Biochemist: The target is a DUF3293 domain-containing protein from Gammaproteobacteria: MSPPPALALSGALLQAFLATRYTALTPFGPVEIRIGKRHPVLERELARCGHDRWVYIGACNPRAQLLDDAHNRRRHLHFGRLLARLGRPGWSGHGLPADAAWPPEPAWLVPGLDAALAHRLALRYGQLAYVCGGRETVAELRCSGLSSP

The starting minibinder is: MKFKEALRDYIEDELGRKYPGLKKEFEKLLSLLEKLDNAKSDKDKAKYFKKVLKQLKKIIKKAGGKDREIIVLYSMIRTEYDLFLAKINNIDF

Predicted structure:
Amino acid sequence: MSPPPALALSGALLQAFLATRYTALTPFGPVEIRIGKRHPVLERELARCGHDRWVYIGACNPRAQLLDDAHNRRRHLHFGRLLARLGRPGWSGHGLPADAAWPPEPAWLVPGLDAALAHRLALRYGQLAYVCGGRETVAELRCSGLSSP
Amino acid sequence: MKFKEALRDYIEDELGRKYPGLKKEFEKLLSLLEKLDNAKSDKDKAKYFKKVLKQLKKIIKKAGGKDREIIVLYSMIRTEYDLFLAKINNIDF
Repeated sequence: MSPPPALALSGALLQAFLATRYTALTPFGPVEIRIGKRHPVLERELARCGHDRWVYIGACNPRAQLLDDAHNRRRHLHFGRLLARLGRPGWSGHGLPADAAWPPEPAWLVPGLDAALAHRLALRYGQLAYVCGGRETVAELRCSGLSSP
Repeated sequence: MKFKEALRDYIEDELGRKYPGLKKEFEKLLSLLEKLDNAKSDKDKAKYFKKVLKQLKKIIKKAGGKDREIIVLYSMIRTEYDLFLAKINNIDF
């Protein structure tokens, strides 16, 4: 059992991450990822493409500070193009907070992204956490080590 | 195309069942997505991207303006359009 690096998150922020629906539109259809769950269709389809892991990670609202749509869209596009340059193109998606008053947050589902690179990218884009999973594993929350102000 | 097939199933199976009164609007959306997928010039691709986005805005409004699944679909296609524009204009982020 790997200890979660979630200790830097407040209780409320942690609960918000746990309650979020992480959606993406993939070549094999829409997916919805929930922390703590297995996603057998996603796992199987990734294996067919030669990947045994995935990361769900965004660039929006750095350090959990809400930015306007134009800034978040620019960050999202910048991140997507960086992922492609690194040979790890993502599938576009959105984190959907449980509180529907909060806007959907653009993010990327990235097949084959390893944990070390995911961590460095989270730091680069000021992300407090990201979600990851693999073959026969539950989706888990990983913290970057940054703090919310 | 892979994008079109996955999106057709999603629109028909989930969104269409949720909003049976918008069947014709979803059929129009699917027709526009097919035209986008078949477009051969950058000018035609931009044209059909814009038509798809306009149709999705109409659907969002007719569904009550708050359906997060349709809003997210709009946003994902808007992302593809913005990436397309950046590519054809040689714009880096």

Structural biologist: All the structures and binding effects here are computed estimates, which only experiments could confirm.

Biochemist: Is the A86I variant predicted to bind worse than the starting design?

Structural biologist: No, it is about equivalent. The starting design has no reliable docking position. In the variant, Ile86 on binder helix 4 rests against the target's Arg81, but that brings no clear gain, so we keep the original.

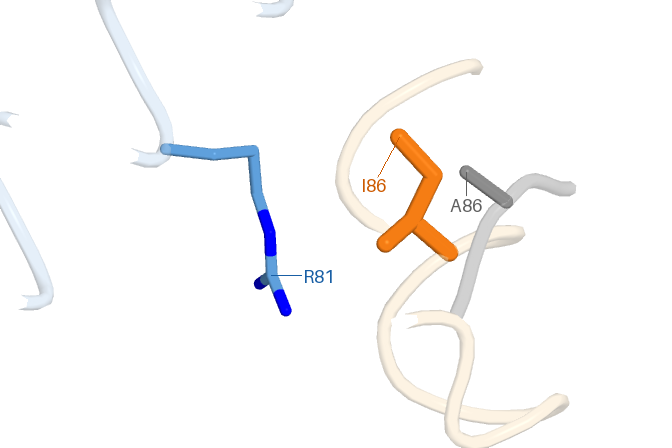
A86I beside target Arg81, with the old side chain in gray, the new one in orange and target residues in blue. Here and below, any dashes link polar atoms that lie close in one sampled model; the discussion ignores those that don't recur across predictions.

Biochemist: Is this binder improved by F3Y+D92N?

Structural biologist: It appears not; predicted binding is unchanged. Position 3 in helix 1 gains a hydroxyl and position 92 in a loop loses its charge. Neither version docks convincingly, so there are no dependable contacts to compare.

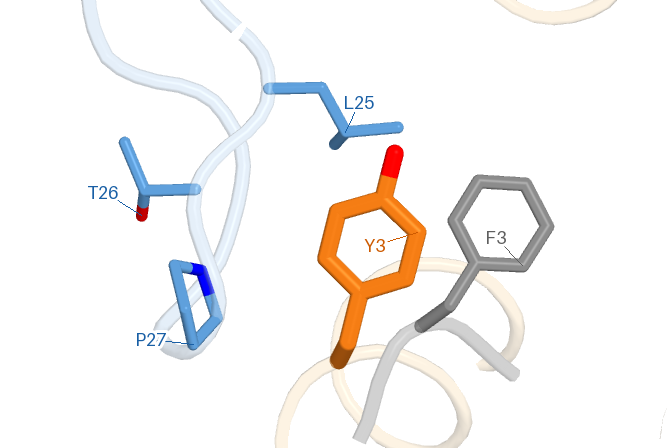
F3Y with target Leu25, Thr26 and Pro27.

Biochemist: Is M76S likely to strengthen binding?

Structural biologist: Yes, a large gain is predicted. The binder now settles into a defined position, with Ser76 on helix 4 against Leu25 on a target strand. My inference is that methionine is too bulky to let the helix lie close to this surface. This becomes the best design so far.

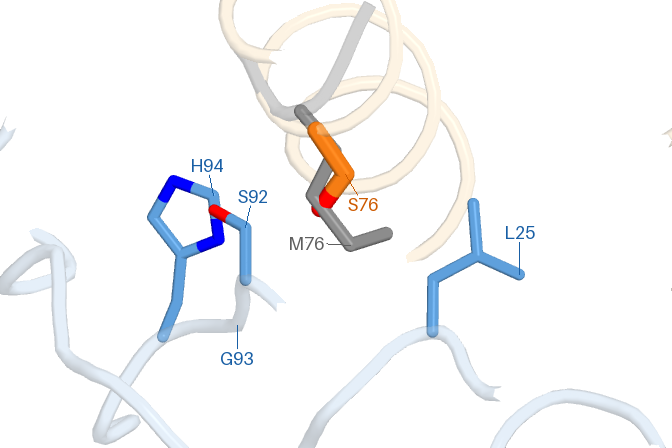
M76S with target Leu25, Ser92, Gly93 and His94.

Biochemist: What about L7K? Is it worth making?

Structural biologist: Probably not; predicted binding falls sharply. Leu7 on helix 1 nestles against the target's Leu25 and Pro30, whereas lysine only grazes Leu25. Binder Met1 and Ala6 also lose contacts with the target's Thr26–Pro27 loop. New contacts form elsewhere, including a salt bridge from binder Asp92 to target Arg81, but apparently cannot make up for the loosened helix.

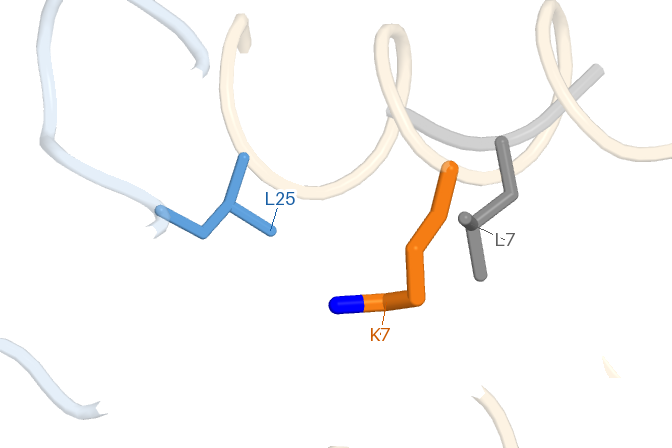
L7K near target Leu25, with the old binder superimposed on the new pose.

Biochemist: Does the R68I+S76L variant hold on to the target more tightly?

Structural biologist: Seemingly not; its modelled grip loosens greatly. Arg68 on helix 4 lies against the target's Leu96 and Pro104 and hydrogen-bonds to the Pro97 backbone, while isoleucine keeps only Pro104. Leu76 reaches beyond Leu25 to target Ser92, Gly93 and His94, yet binder Leu7 and Thr79 lose contacts. The extra bulk may push the binder away, though either mutation could be responsible.

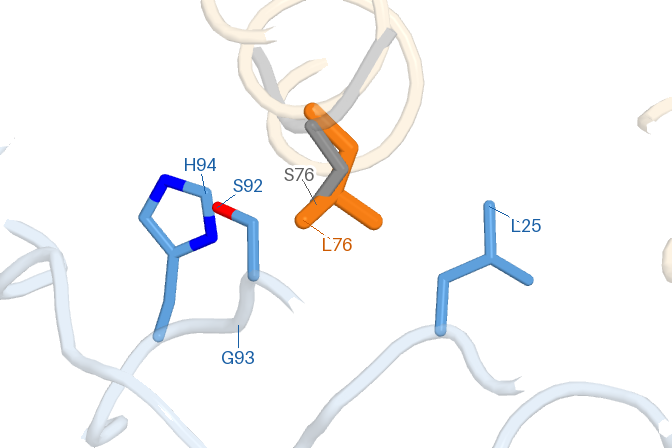
S76L with target Leu25, Ser92, Gly93 and His94.

Biochemist: Is Y10W+R68S predicted to bind worse than the best design so far?

Structural biologist: Yes, much worse. Tryptophan on helix 1 meets the target's Pro30 just as tyrosine does, but Ser68 gives up all of arginine's contacts. Binder Phe93 does pick up target His78. I suspect the short serine, although the larger ring at position 10 could also contribute.

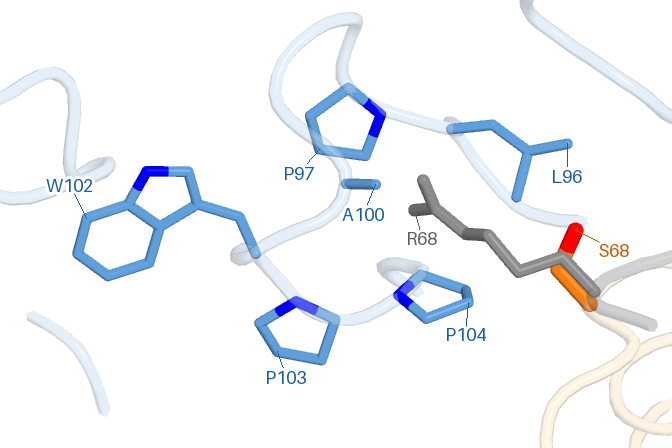
R68S with target Leu96, Pro97, Trp102 and Pro104 among the residues drawn.

Biochemist: Is the binder improved by L7R+L83I?

Structural biologist: It appears not; the prediction hardly changes. Arg7 loses the target's Leu25 and Pro30. On helix 4, Leu83 sits against target Leu77, Arg81 and Trp108, while isoleucine merely brushes Leu77 and Trp108. However, the binder shifts, and its Lys2 and Phe3 find the target loop from Pro27 to Gly29. That may offset the losses, so a charge at position 7 is not always costly. We keep both leucines.

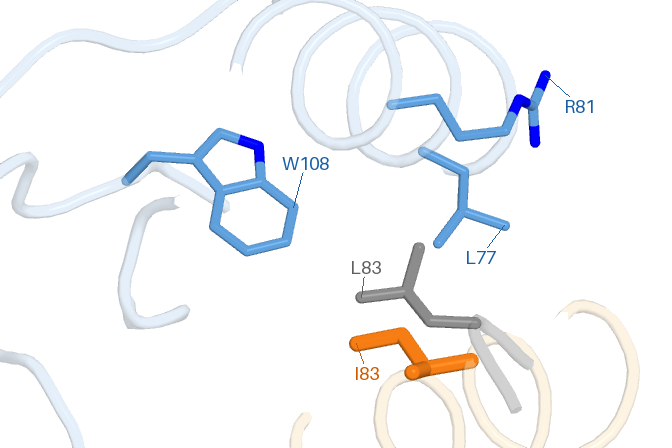
L83I with target Leu77, Arg81 and Trp108.

Biochemist: Is D82E likely to strengthen binding?

Structural biologist: No, it is probably neutral. Either acid on helix 4 forms a salt bridge with the target's Arg73 and touches Leu77, so the extra length seems to add little. A salt bridge between binder Asp92 and target Arg81 also appears, without a clear benefit. Asp82 stays.

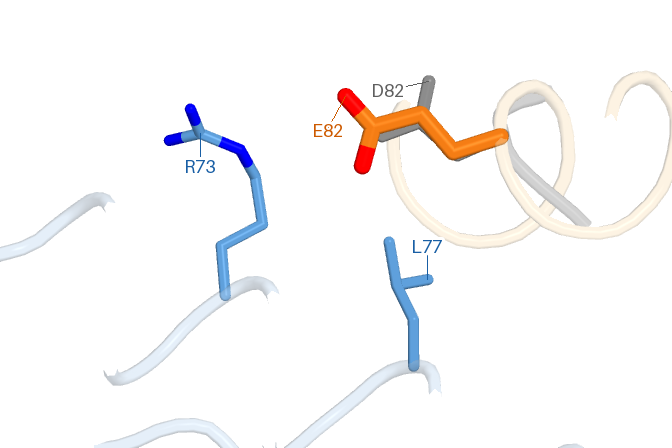
D82E with target Arg73 and Leu77.

Biochemist: Would E5Y+S75G be worth it?

Structural biologist: Probably, yes; a gain in binding is predicted. Position 5 on helix 1 has no lasting target contact either way. On helix 4, glycine gives up serine's hydrogen bond to target His94, but binder Val72 gains target Leu96 and the Ser76 backbone hydrogen-bonds to target Ser92. Binder Arg68 also nears the like-charged target Arg21. Removing a side chain may let the helix settle closer, but I cannot separate the two mutations. Both carry forward in the best design so far.

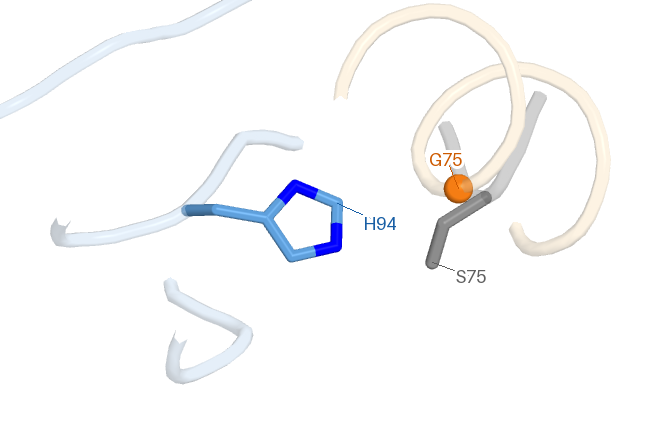
S75G beside target His94.

Biochemist: Does R68Q+D92N hold the target more tightly?

Structural biologist: Seemingly not; the computed grip stays similar. Gln68 keeps the target's Leu96 and loses the Pro97 hydrogen bond, but also avoids the repulsion from Arg21. Asn92 loses the salt bridge to target Arg81. These effects may cancel, and neither charge looks essential. We leave this pair out.

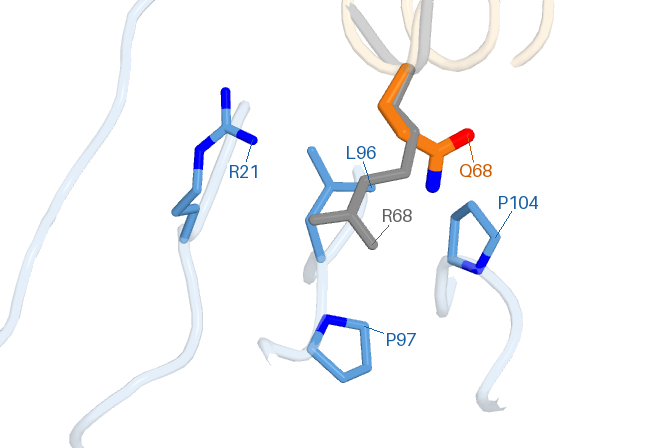
R68Q with target Arg21, Leu96, Pro97 and Pro104.

Biochemist: Is F3N+F93Y expected to bind worse than the best design so far?

Structural biologist: Yes, it is worse. Tyr93, at the binder's tail, keeps phenylalanine's contacts with target Leu77, His78 and Arg81 and adds a backbone hydrogen bond to His78. Asn3, though, leaves target Leu25 for Pro27, and binder Leu7 loses Leu25 too, as neighboring contacts rearrange. Poorer hydrophobic cover of Leu25 is a plausible cause, though the pair leaves it unproven.

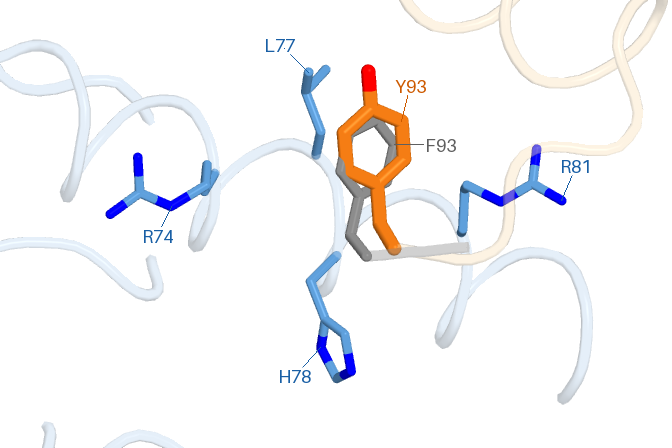
F93Y with target Arg74, Leu77, His78 and Arg81.

Biochemist: Does S76N improve the binder?

Structural biologist: It appears not; predicted binding is about level. Serine touches the target's Leu25 and hydrogen-bonds with Ser92. Asparagine does both and adds hydrogen bonds to His94 and the Gly93 backbone, while binder Val72 loses target Leu96. A compact polar residue seems to suit this spot, with its exposed backbone groups, and Ser76 stays.

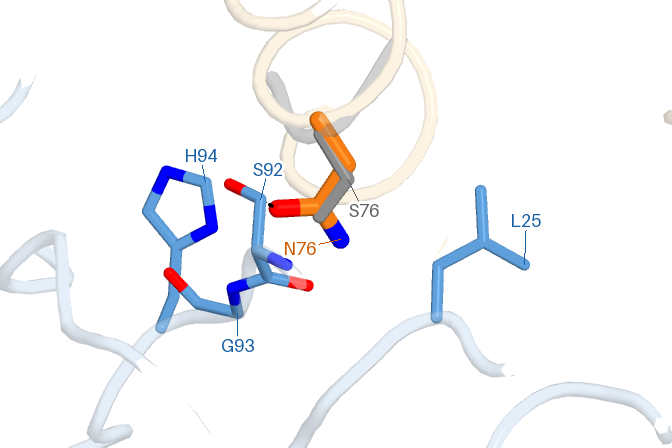
S76N with target Leu25, Ser92, Gly93 and His94.

Biochemist: Is R78E likely to strengthen binding?

Structural biologist: No, probably neutral. Arg78 on helix 4 is near the target's Arg73, and glutamate removes that pairing of like charges without forming a stable contact of its own. The repulsion is presumably mild, and we keep arginine.

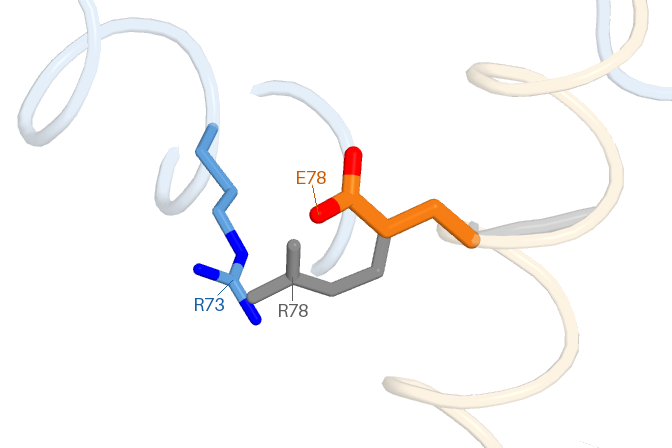
R78E near target Arg73.

Biochemist: How about I77V+A86S? Is that worthwhile?

Structural biologist: Not for binding; no change is expected. On helix 4, isoleucine and valine at position 77 both just skim the target's Leu25. Ser86 turns alanine's faint contact with target Arg81 into a hydrogen bond, which may be worth little in competition with water. Neither mutation is kept.

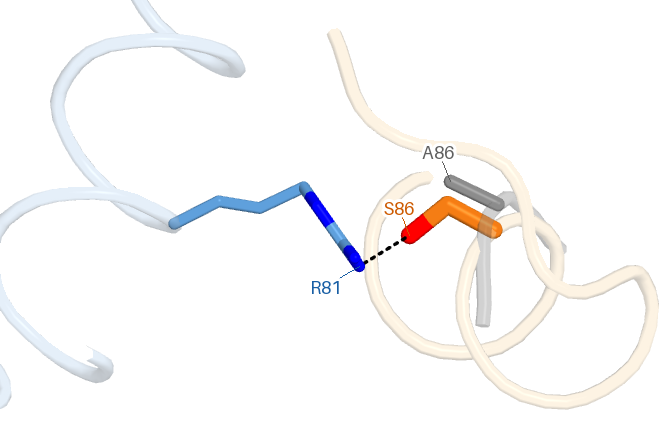
A86S beside target Arg81.

Biochemist: Does the E69K+D82L variant grip the target more tightly?

Structural biologist: Seemingly not; its predicted hold is similar. Lys69 on helix 4 loses the salt bridge to target Arg21, but also escapes the repulsion from Glu32. Leu82 trades its salt bridge with target Arg73 for nonpolar contact and keeps Leu77, while binder Arg78 also leans on Arg73. Packing may stand in for the lost charge pairs. This pair is not kept either.

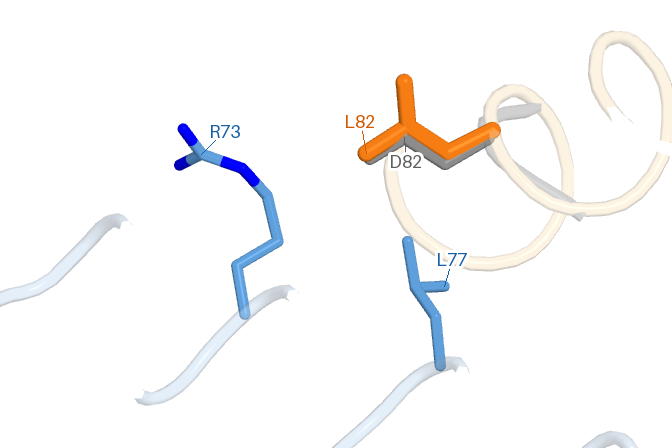
D82L with target Arg73 and Leu77.

Biochemist: Which design is best overall?

Structural biologist: The one carrying E5Y+S75G+M76S, which docks confidently and is predicted to bind far better than the start: MKFKYALRDYIEDELGRKYPGLKKEFEKLLSLLEKLDNAKSDKDKAKYFKKVLKQLKKIIKKAGGKDREIIVLYGSIRTEYDLFLAKINNIDF

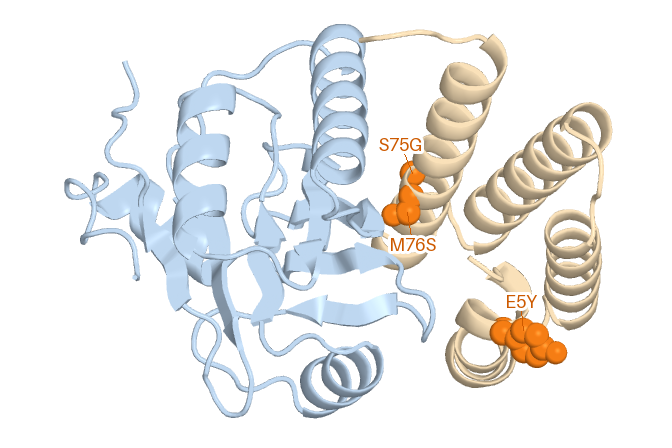
The final complex, with the target in pale blue, the binder in pale orange and side chains that differ from the start as orange spheres.

Biochemist: What does this target want from a binder?

Structural biologist: The predictions favor helix 4 lying close against the target's strands, with serine or asparagine at binder position 76 and, tentatively, glycine at 75. They favor hydrophobic side chains around the target's Leu25 to Pro30, supplied by binder Met1, Phe3, Leu7, Tyr10 and Leu73. Binder Val72 and a long polar residue at 68 cover target Leu96, while binder Thr79, Leu83 and Phe93 meet the target helix from His76 to Arg81.

The salt bridges from binder positions 69, 82 and 92 look replaceable, and extra hydrogen bonds do not reliably help. The predictions argue against methionine at 76 and lysine at 7. With less certainty, since these come in pairs, they also disfavor leucine at 76, isoleucine or serine at 68, and asparagine at 3.